# Notebook: a nanobody against a pyrimidine/purine nucleoside phosphorylase

Target, a bacterial pyrimidine/purine nucleoside phosphorylase: MSDKFDNVSVGKKANVFFDGKCVSHSVFFPDGSRKTVGVILPGSQLTFNVGAPELMEITSGTCDVKIAGEAAFKTYTAGTSFKVAENGSFDIHAKDEVNYVCSFG

Starting nanobody, numbered sequentially along the chain: QVQLQESGGGLVQAGGSLRLSCAASGSLSNVLLMGWYRQAPGKEREFVAGINIFDELTYADSVKGRFTISRDNAKNTVYLQMNSLKPEDTAVYYCAVKVYRVDTKTNTRDSEYFYWGQGTQVTVSS

Folding the sequences together gives this model.
């Protein structure tokens, strides 16, 4: 598992959600795909709406996530991931500083 | 919103050539891919050619060596030069643009999707 991406372009303007509680940048790959890398600040309790299907990979920290339509929150830590269907949503509760990579499609 | 305006279709005899153009306007930031798809009667829409943000070109096997995709970044226009046309190339050709959009305030979402042109008919007679 690599701690970095090589040979990519990075969007200079950050995506700032919830008054800075979540910040990400878009990363563009040679295969034409896009990901975002981001951070959610400790103690944040956020709801995201999803357009295209997403894979959320947690790279550090601990969070509890409830995907809309599921019964309960589940805990995710570094090296774990969850998927959100097209036009879905999820609640994410960051217990500490949570870093992630989001992939689309 | 991205608006796509296609031109250059028509009727041509086998072995002939056509050049398609697609001008993109509107929300021109956040474009990931521009390209062409086609759909013949009774068939599913299929990929023809595309250019990604790294200027890498991709072609369907059925058109390699005959079709050339190019782009004028100053005009946000993509072209498809179609040479050595065959009756099998008869189809409606659609310009396609893949974009991403981030809404940090209203919907709090990050999304990707395709825009499609209205299509232009290409008919290759034998």
């Amino acid at each position: 598992m690599s701690d970095k991406f090589d040979n990519v372009s990075v969007g200079k303007k950050a995506n700032v959600f919830f008054d800075g509680k979540c910040v990400s940048h878009s990363v563009f790959f040679p295969d034409g795909s896009r990901k975002t890398v981001g951070v959610i600040l400790p103690g944040s309790q956020l709801t995201f709406n999803v357009g295209a299907p997403e894979l959320m990979e947690i790279t550090s920290g601990t969070c509890d996530v409830k995907i809309a339509g599921e019964a309960a929150f589940k805990t995710y830590t570094a090296g774990t991931s969850f998927k959100v269907a097209e036009n879905g949503s999820f609640d994410i509760h960051a217990k500490d500083e949570v870093n992630y990579v989001c992939s689309f499609g | 919103q991205v608006q796509l305006q296609e031109s250059g279709g028509g009727l041509v005899q086998a072995g002939g050539s056509l050049r398609l153009s697609c001008a993109a306007s509107g929300s021109l930031s956040n474009v990931l891919l521009m390209g062409w798809y086609r759909q013949a009667p009774g068939k599913e829409r299929e990929f023809v050619a595309g250019i990604n943000i790294f200027d890498e070109l991709t072609y369907a096997d059925s058109v390699k060596g005959r079709f050339t995709i190019s782009r004028d970044n100053a005009k946000n226009t993509v072209y498809l030069q179609m040479n050595s046309l065959k009756p099998e190339d008869t189809a409606v050709y659609y310009c396609a643009v893949k974009v991403y959009r981030v809404d940090t305030k209203t919907n709090t979402r990050d999304s990707e999707y395709f825009y499609w042109g209205q299509g232009t008919q290409v008919t290759v007679s034998s």

Everything said here about structure and binding is computed, not measured; no laboratory result stands behind it.

## CDR3 beside R34 and F104

The starting nanobody is the first current lead. The variant D110G ranks lower than it. In the lead, the binder's D110, in CDR3, forms a salt bridge with the target's R34 and packs against the target's F104. G110 has no side chain to do either, though its backbone gains a hydrogen bond with the backbone of A52. Nearby, the binder's T108 also loses its packing on F17, F18 and F48. The likeliest reason is the lost charge pairing with R34. The current lead stays as it was.

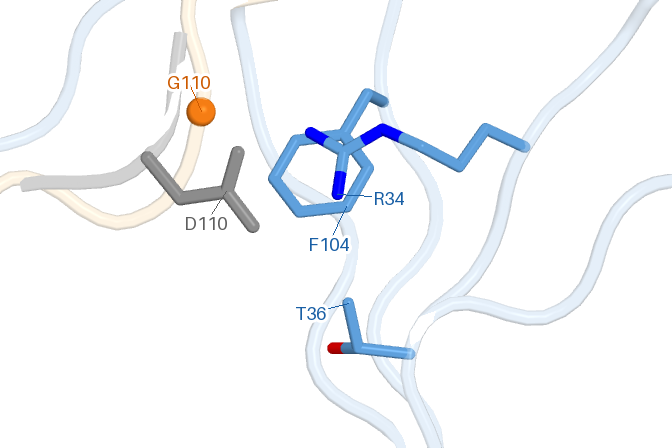
D110G in close-up, with the old side chain gray, the new residue orange and the target's R34, T36 and F104 blue. Dashes in these pictures mark polar contacts in a single prediction; some don't hold up in repeat predictions, and the text doesn't count them.

The next variant, I53Q + T106R + R109E, is favored by the calculation over the current lead and replaces it. In CDR2, I53 packs on the target's F28, while Q53 only grazes it. In CDR3, T106 has no steady contact and R106 lies loosely near N49. R109 makes light contacts around N49 to G51, whereas E109 sits near E54, a like charge that would not be expected to help. Elsewhere, the binder's T58 now packs on D31, and the side chain of K98 hydrogen-bonds to the backbone of G32. These contacts do not show which swap brings the gain.

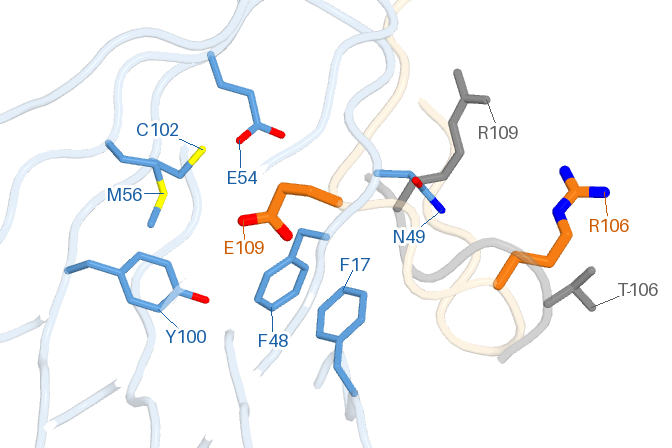
R109E and T106R in close-up, with the target's F17, F48, N49, E54, M56, Y100 and C102.

## The aromatic contacts at F28

Y100K, tried on the new lead, is predicted to weaken binding severely. The binder's Y100, in CDR3, packs on the target's F28 and R34. K100 hydrogen-bonds to N15 instead, and the whole binder shifts in the model. F54 loses its packing on S9, and E56 its packing on P30. A plausible reason is that lysine gives up the aromatic ring and puts a positive charge where R34 already supplies one. The current lead is kept.

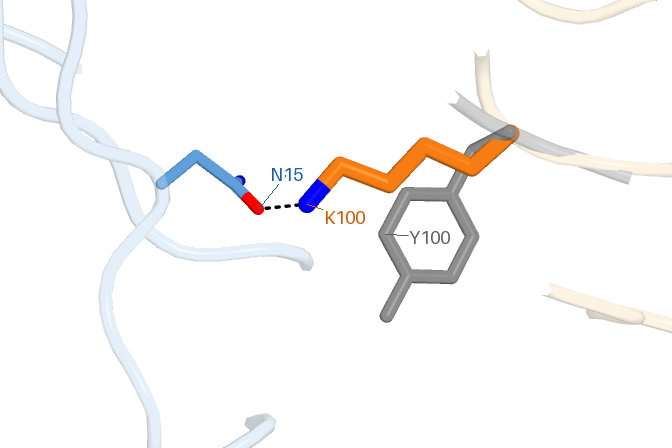
Y100K in close-up, the old binder laid onto the new pose, with the target's N15.

F54I is also strongly disfavored by the calculation. In the current lead, F54, in CDR2, packs on the target's S9 and F28. With I54 the prediction settles on no reliable arrangement, so there are no new contacts to compare. Isoleucine is still hydrophobic, which suggests that the flat aromatic ring matters here, beyond greasiness alone. The lead does not change.

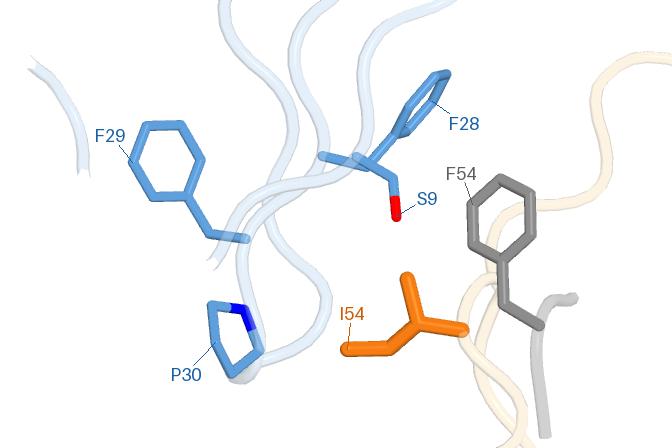
F54I in close-up, with the target's S9, F28, F29 and P30.

For Y100R, the modelled interaction again becomes much weaker than in the current lead. The swap removes the same tyrosine, with its packing on F28 and R34, and no dependable pose comes back for R100. Like lysine, arginine lacks the aromatic ring and brings a positive charge towards R34, so the same inference fits both. The lead carries on without this swap.

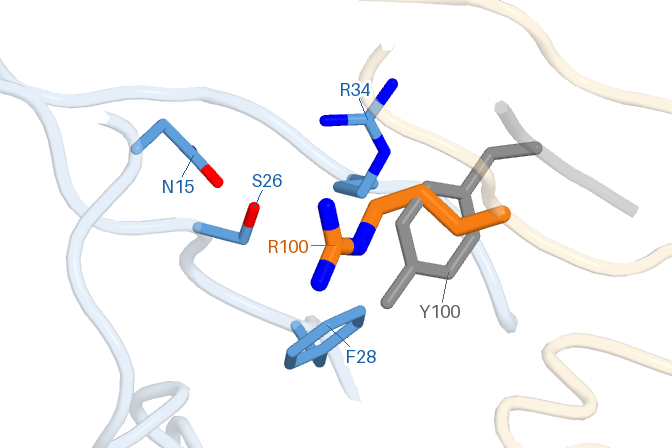
Y100R in close-up, with the target's N15, S26, F28 and R34.

## The CDR3 loop at N49

N107G ranks higher than the current lead and takes its place. N107, in CDR3, packs on the target's F18 and shares a backbone-to-backbone hydrogen bond with N49. G107 gives up the packing but keeps that bond. Around it, the binder's E109 gains a salt bridge with R34, and S111 gains a hydrogen bond to R34 and packing on F104. V102 loses N15, and T108 loses its packing on N49. Perhaps the smaller residue lets the loop settle so that its neighbors reach R34.

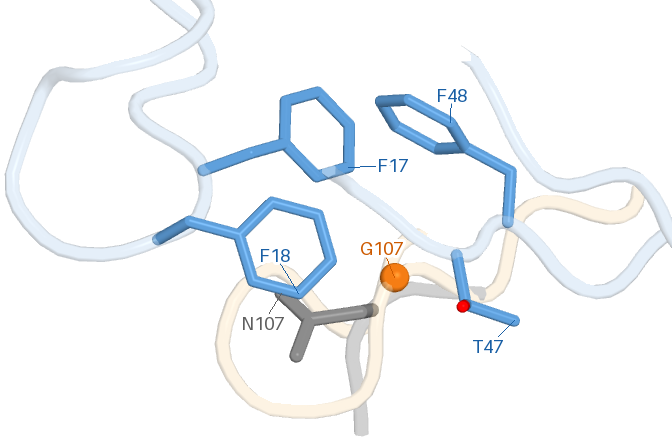
N107G in close-up, with the target's F17, F18, T47 and F48.

L32Y + E56Y + E109W falls far below the current lead. In CDR1, Y32 still packs on F28 and R34 but no longer on G32. In CDR2, E56 packs on P30, while Y56 has only a faint contact with S9. In CDR3, E109 gives up its salt bridge with R34. W109 instead packs among the target's C22, F48, V50, E54, M56, Y100 and C102, and hydrogen-bonds to E54. D110 picks up R34 and F104, but N52 and K98 lose their hydrogen bonds to the target's backbone. Tryptophan's bulk may disturb the fit, though the swaps cannot be separated. The lead is unchanged.

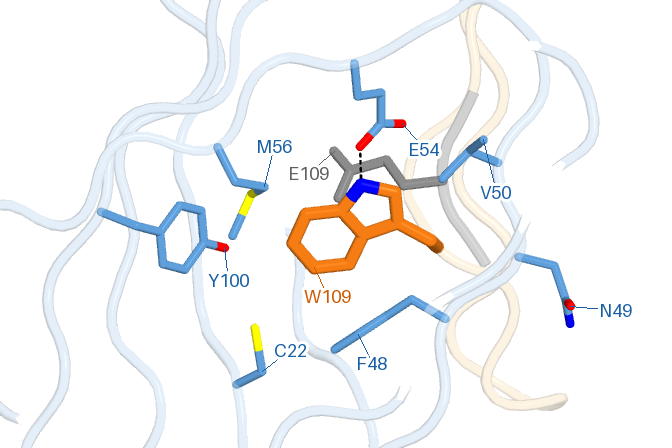
E109W in close-up, the old binder laid onto the new pose, with the target's C22, F48, N49, V50, E54, M56 and Y100.

## From CDR2 to the N15–F17 strand

F54D + T58N + V102S is predicted to bind far more weakly than the current lead. Before the swaps, F54 packs on S9 and F28, T58 hydrogen-bonds to the backbone of P30 and packs on D31, and V102, in CDR3, packs on F17. Afterwards, none of the new residues has a dependable position. Replacing phenylalanine and valine with polar residues takes hydrophobic surface away from F28 and F17, a reasonable explanation, but the share of each swap is unknown. The current lead remains.

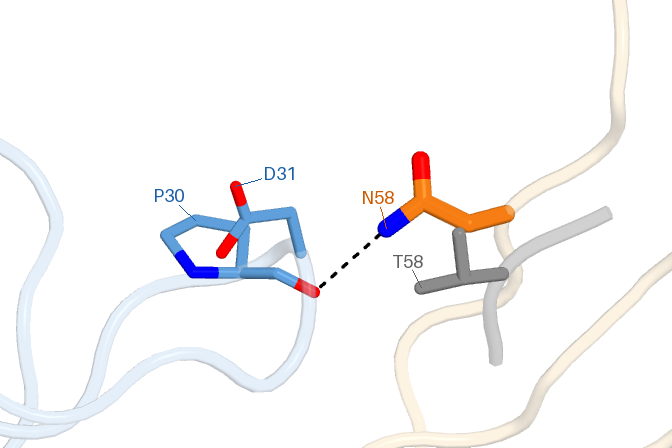
T58N in close-up, with the target's P30 and D31.

F54W + T104R + S111V ranks much lower than the current lead. W54 keeps the packing on S9 and F28. T104, in CDR3, packs on N15, V16 and F17; R104 loses that packing and comes near K13, another positive charge, while hydrogen-bonding to the backbone of A14 and V16. S111 gives up its hydrogen bond to R34, and V111 packs on V50 and G51 instead. The repulsion between R104 and K13 is one plausible cost, but the combination does not isolate it. The lead goes forward unaltered.

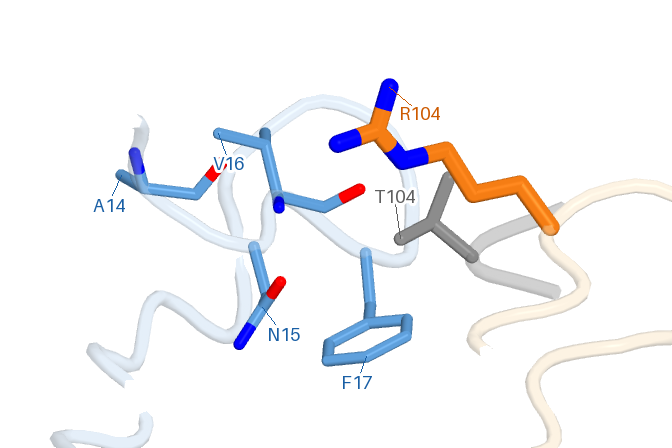
T104R in close-up, with the target's A14, N15, V16 and F17.

## CDR3 between N49 and A52

D110G returns, now on a changed background, and this time it is predicted to strengthen binding and becomes the current lead. Here D110 has no salt bridge with R34; it only packs on the target's G51. G110 forms a backbone-to-backbone hydrogen bond with A52, R106 gains one with N49, and the side chain of T108 now bonds to the backbone of N49. E109 loses its salt bridge with R34. With D110 no longer paired to R34, there is probably less to lose by removing its side chain.

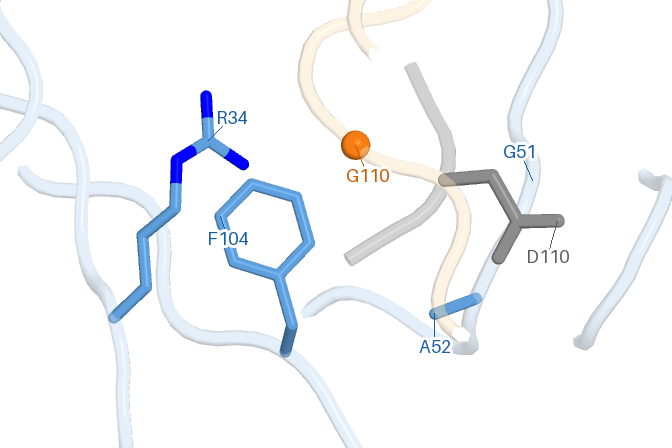
D110G in close-up on the changed background, with the target's R34, G51, A52 and F104.

G107F is disfavored relative to the current lead. F107 packs on the target's F18 and keeps the backbone-to-backbone hydrogen bond with N49 that G107 makes. T104 gains packing on N15, but V102 loses F17, and R106 loses its backbone-to-backbone bond with N49. The added hydrophobic contact therefore does not pay for itself in the prediction, perhaps because a large side chain disturbs the neighboring loop. The current lead holds.

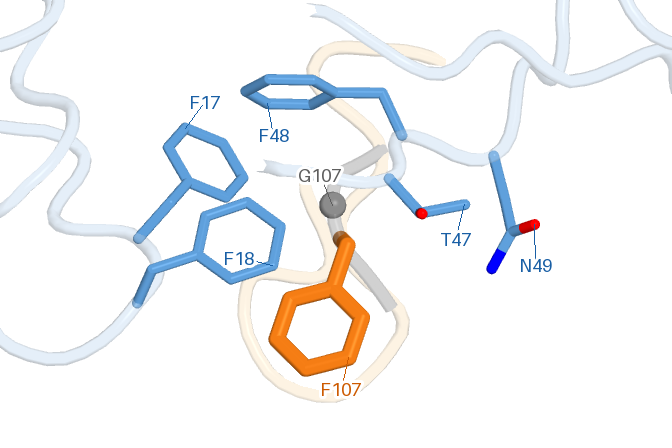
G107F in close-up, with the target's F17, F18, T47, F48 and N49.

With G110R, the modelled interaction becomes far weaker than in the current lead. G110's backbone hydrogen bond with A52 disappears, and R110 has only loose contacts with G51, A52, E54 and F104. R106 also loses its backbone-to-backbone bond with N49. Nearby E54 could attract a positive charge, yet that does not rescue the variant. Arginine's size, at a spot where glycine lies close to the target, is a likely obstacle. Nothing is carried forward.

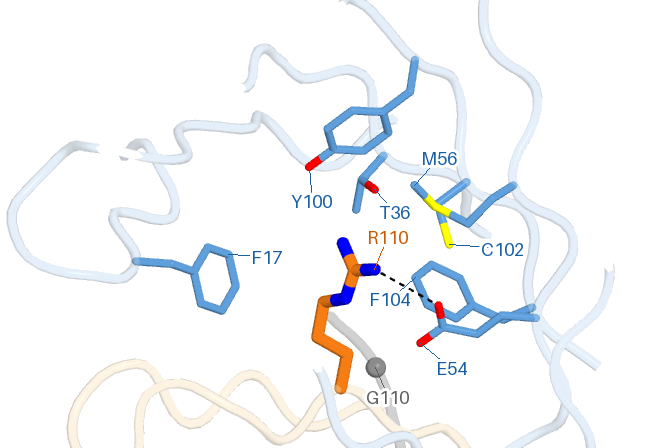
G110R in close-up, with the target's F17, T36, E54, M56, Y100, C102 and F104.

T108P drops far below the current lead. The side chain of T108, in CDR3, hydrogen-bonds to the backbone of N49. P108 packs on N49 and V50 instead, and a hydrogen bond from R106's backbone to N49 is lost as well. Proline's side chain cannot make the hydrogen bond that threonine makes, which may explain part of the drop. The lead is retained.

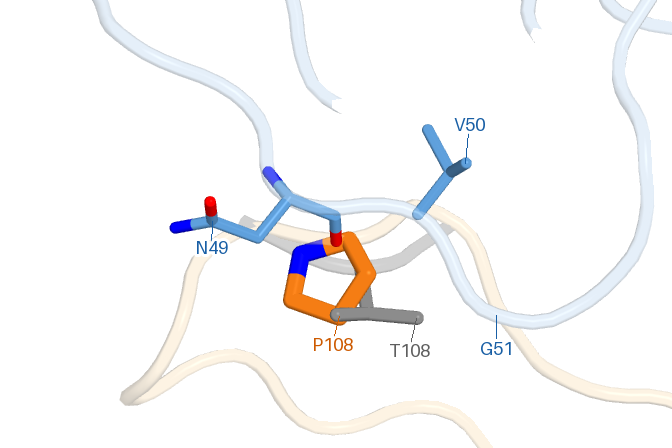
T108P in close-up, with the target's N49, V50 and G51.

N52T + E56I + T108I ranks below the current lead. In CDR2, N52 hydrogen-bonds to the backbone of F29, whereas T52 lies only loosely near P30, D31 and G32. I56 keeps E56's packing on P30. In CDR3, I108 packs on N49 but cannot replace threonine's side-chain hydrogen bond. T58 and K98 also lose their bonds to the target's backbone. Fewer polar links is a fair reading, with no single swap to blame. The lead stays in place.

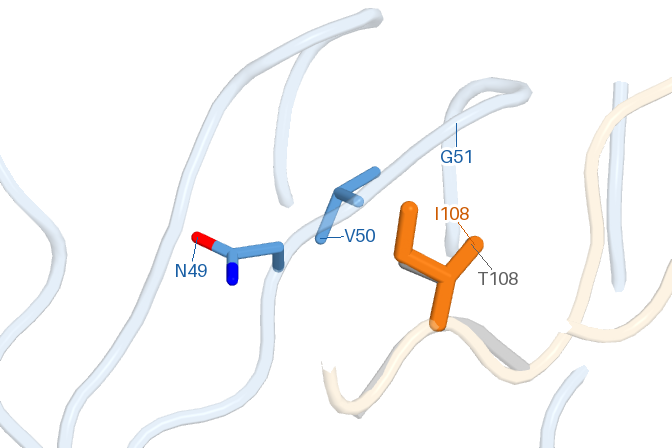
T108I in close-up, with the target's N49, V50 and G51.

G107L is heavily disfavored against the current lead. L107 behaves much as F107 does in the model: it packs on F18, keeps the backbone bond with N49, and coincides with the loss of V102's packing on F17 and of R106's backbone-to-backbone bond. A bulky side chain again seems poorly suited to this position, though the contacts do not explain why leucine fares worse than phenylalanine. The lead does not move.

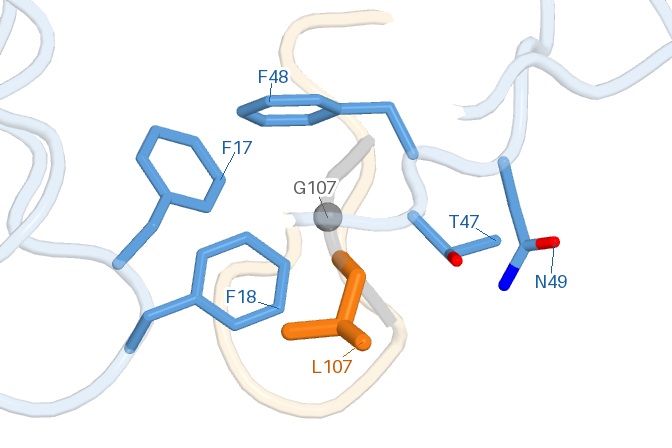
G107L in close-up, with the target's F17, F18, T47, F48 and N49.

R106L ranks level with the current lead, so it is not carried forward. R106, in CDR3, packs on the target's N49 and hydrogen-bonds to it through its own backbone. L106 loses the packing but keeps the backbone bonds. That suggests the backbone does most of the work here, and the side chain's charge matters little.

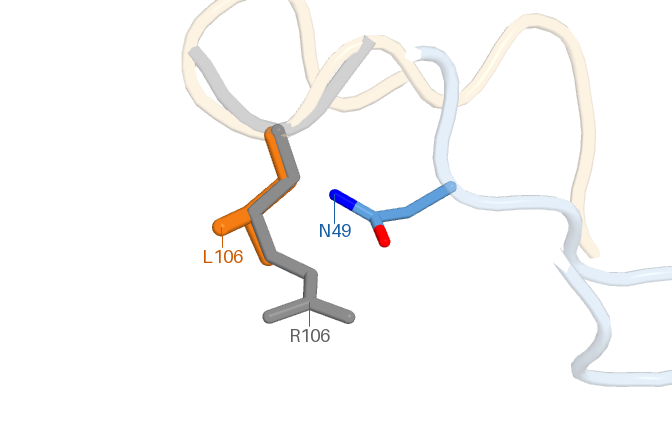
R106L in close-up, with the target's N49.

E112K is predicted to weaken binding relative to the current lead. E112, near the end of CDR3, packs on the target's A52. K112 keeps that packing and adds a side-chain hydrogen bond to the backbone of G105. On contacts alone this looks like a gain, so they do not explain the lower rank. The current lead stands.

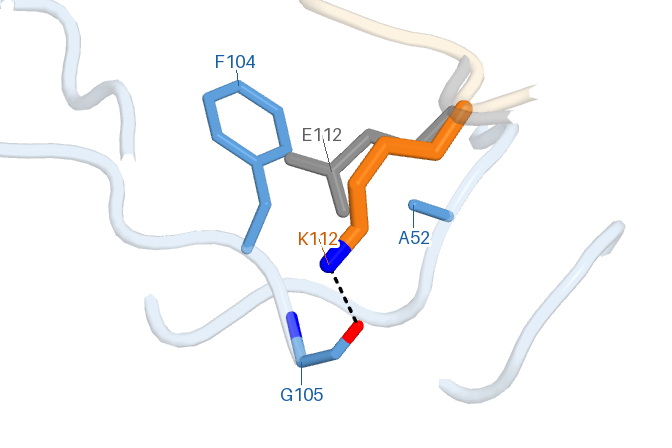
E112K in close-up, with the target's A52, F104 and G105.

## The assembled interface

The overall best is the lead carrying I53Q, T106R, N107G, R109E and D110G, which is predicted to bind far better than the starting nanobody.

Final nanobody: QVQLQESGGGLVQAGGSLRLSCAASGSLSNVLLMGWYRQAPGKEREFVAGINQFDELTYADSVKGRFTISRDNAKNTVYLQMNSLKPEDTAVYYCAVKVYRVDTKRGTEGSEYFYWGQGTQVTVSS

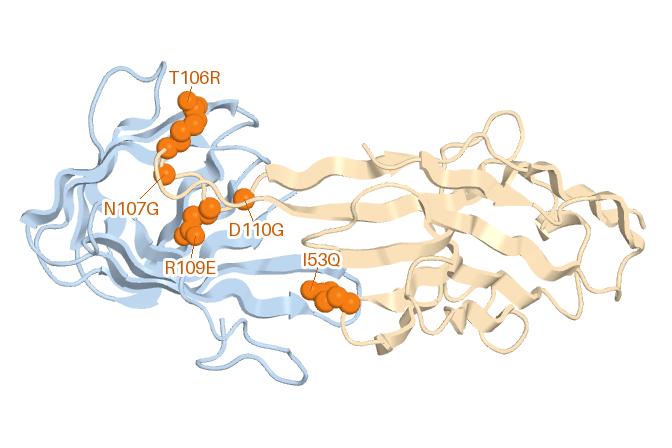
The whole final complex, with the target pale blue, the binder pale orange and the side chains that differ from the start shown as orange spheres.

## What this target wants from a binder

The predictions favor an aromatic anchor at the target's F28. The binder's Y100 should stay tyrosine on this evidence, since both lysine and arginine are strongly disfavored. F54 is best kept too: isoleucine alone fails, while aspartate and tryptophan fail only in combinations, so their own effects remain uncertain.

Along N49, the predictions favor a slim loop with its backbone bonds intact. Glycine suits position 107 better than asparagine, phenylalanine or leucine. Threonine suits 108 better than proline, and isoleucine there appears only in a losing combination. Position 106 tolerates arginine or leucine about equally.

Position 110 depends on its surroundings. Aspartate is preferred while it pairs with R34; once that pairing is gone, glycine beside A52 is preferred, and arginine is a poor choice. At 109, glutamate arrives in a favorable combination and, in the final model, hydrogen-bonds to the target's S24, T36 and Y100. Tryptophan there belongs to a failing combination, so the case against it is suggestive only. At 112, glutamate is preferred to lysine, for reasons the contacts leave open.

Around the edges, small hydrophobic or polar side chains such as V102 and T104 cover N15 to F17, while N52, T58 and K98 bond to the backbone from F29 to G32. Keeping these is sensible, though the swaps at 52, 58, 102 and 104 were never tested alone. Above all, the predictions warn against adding bulk or positive charge just because it offers a new contact.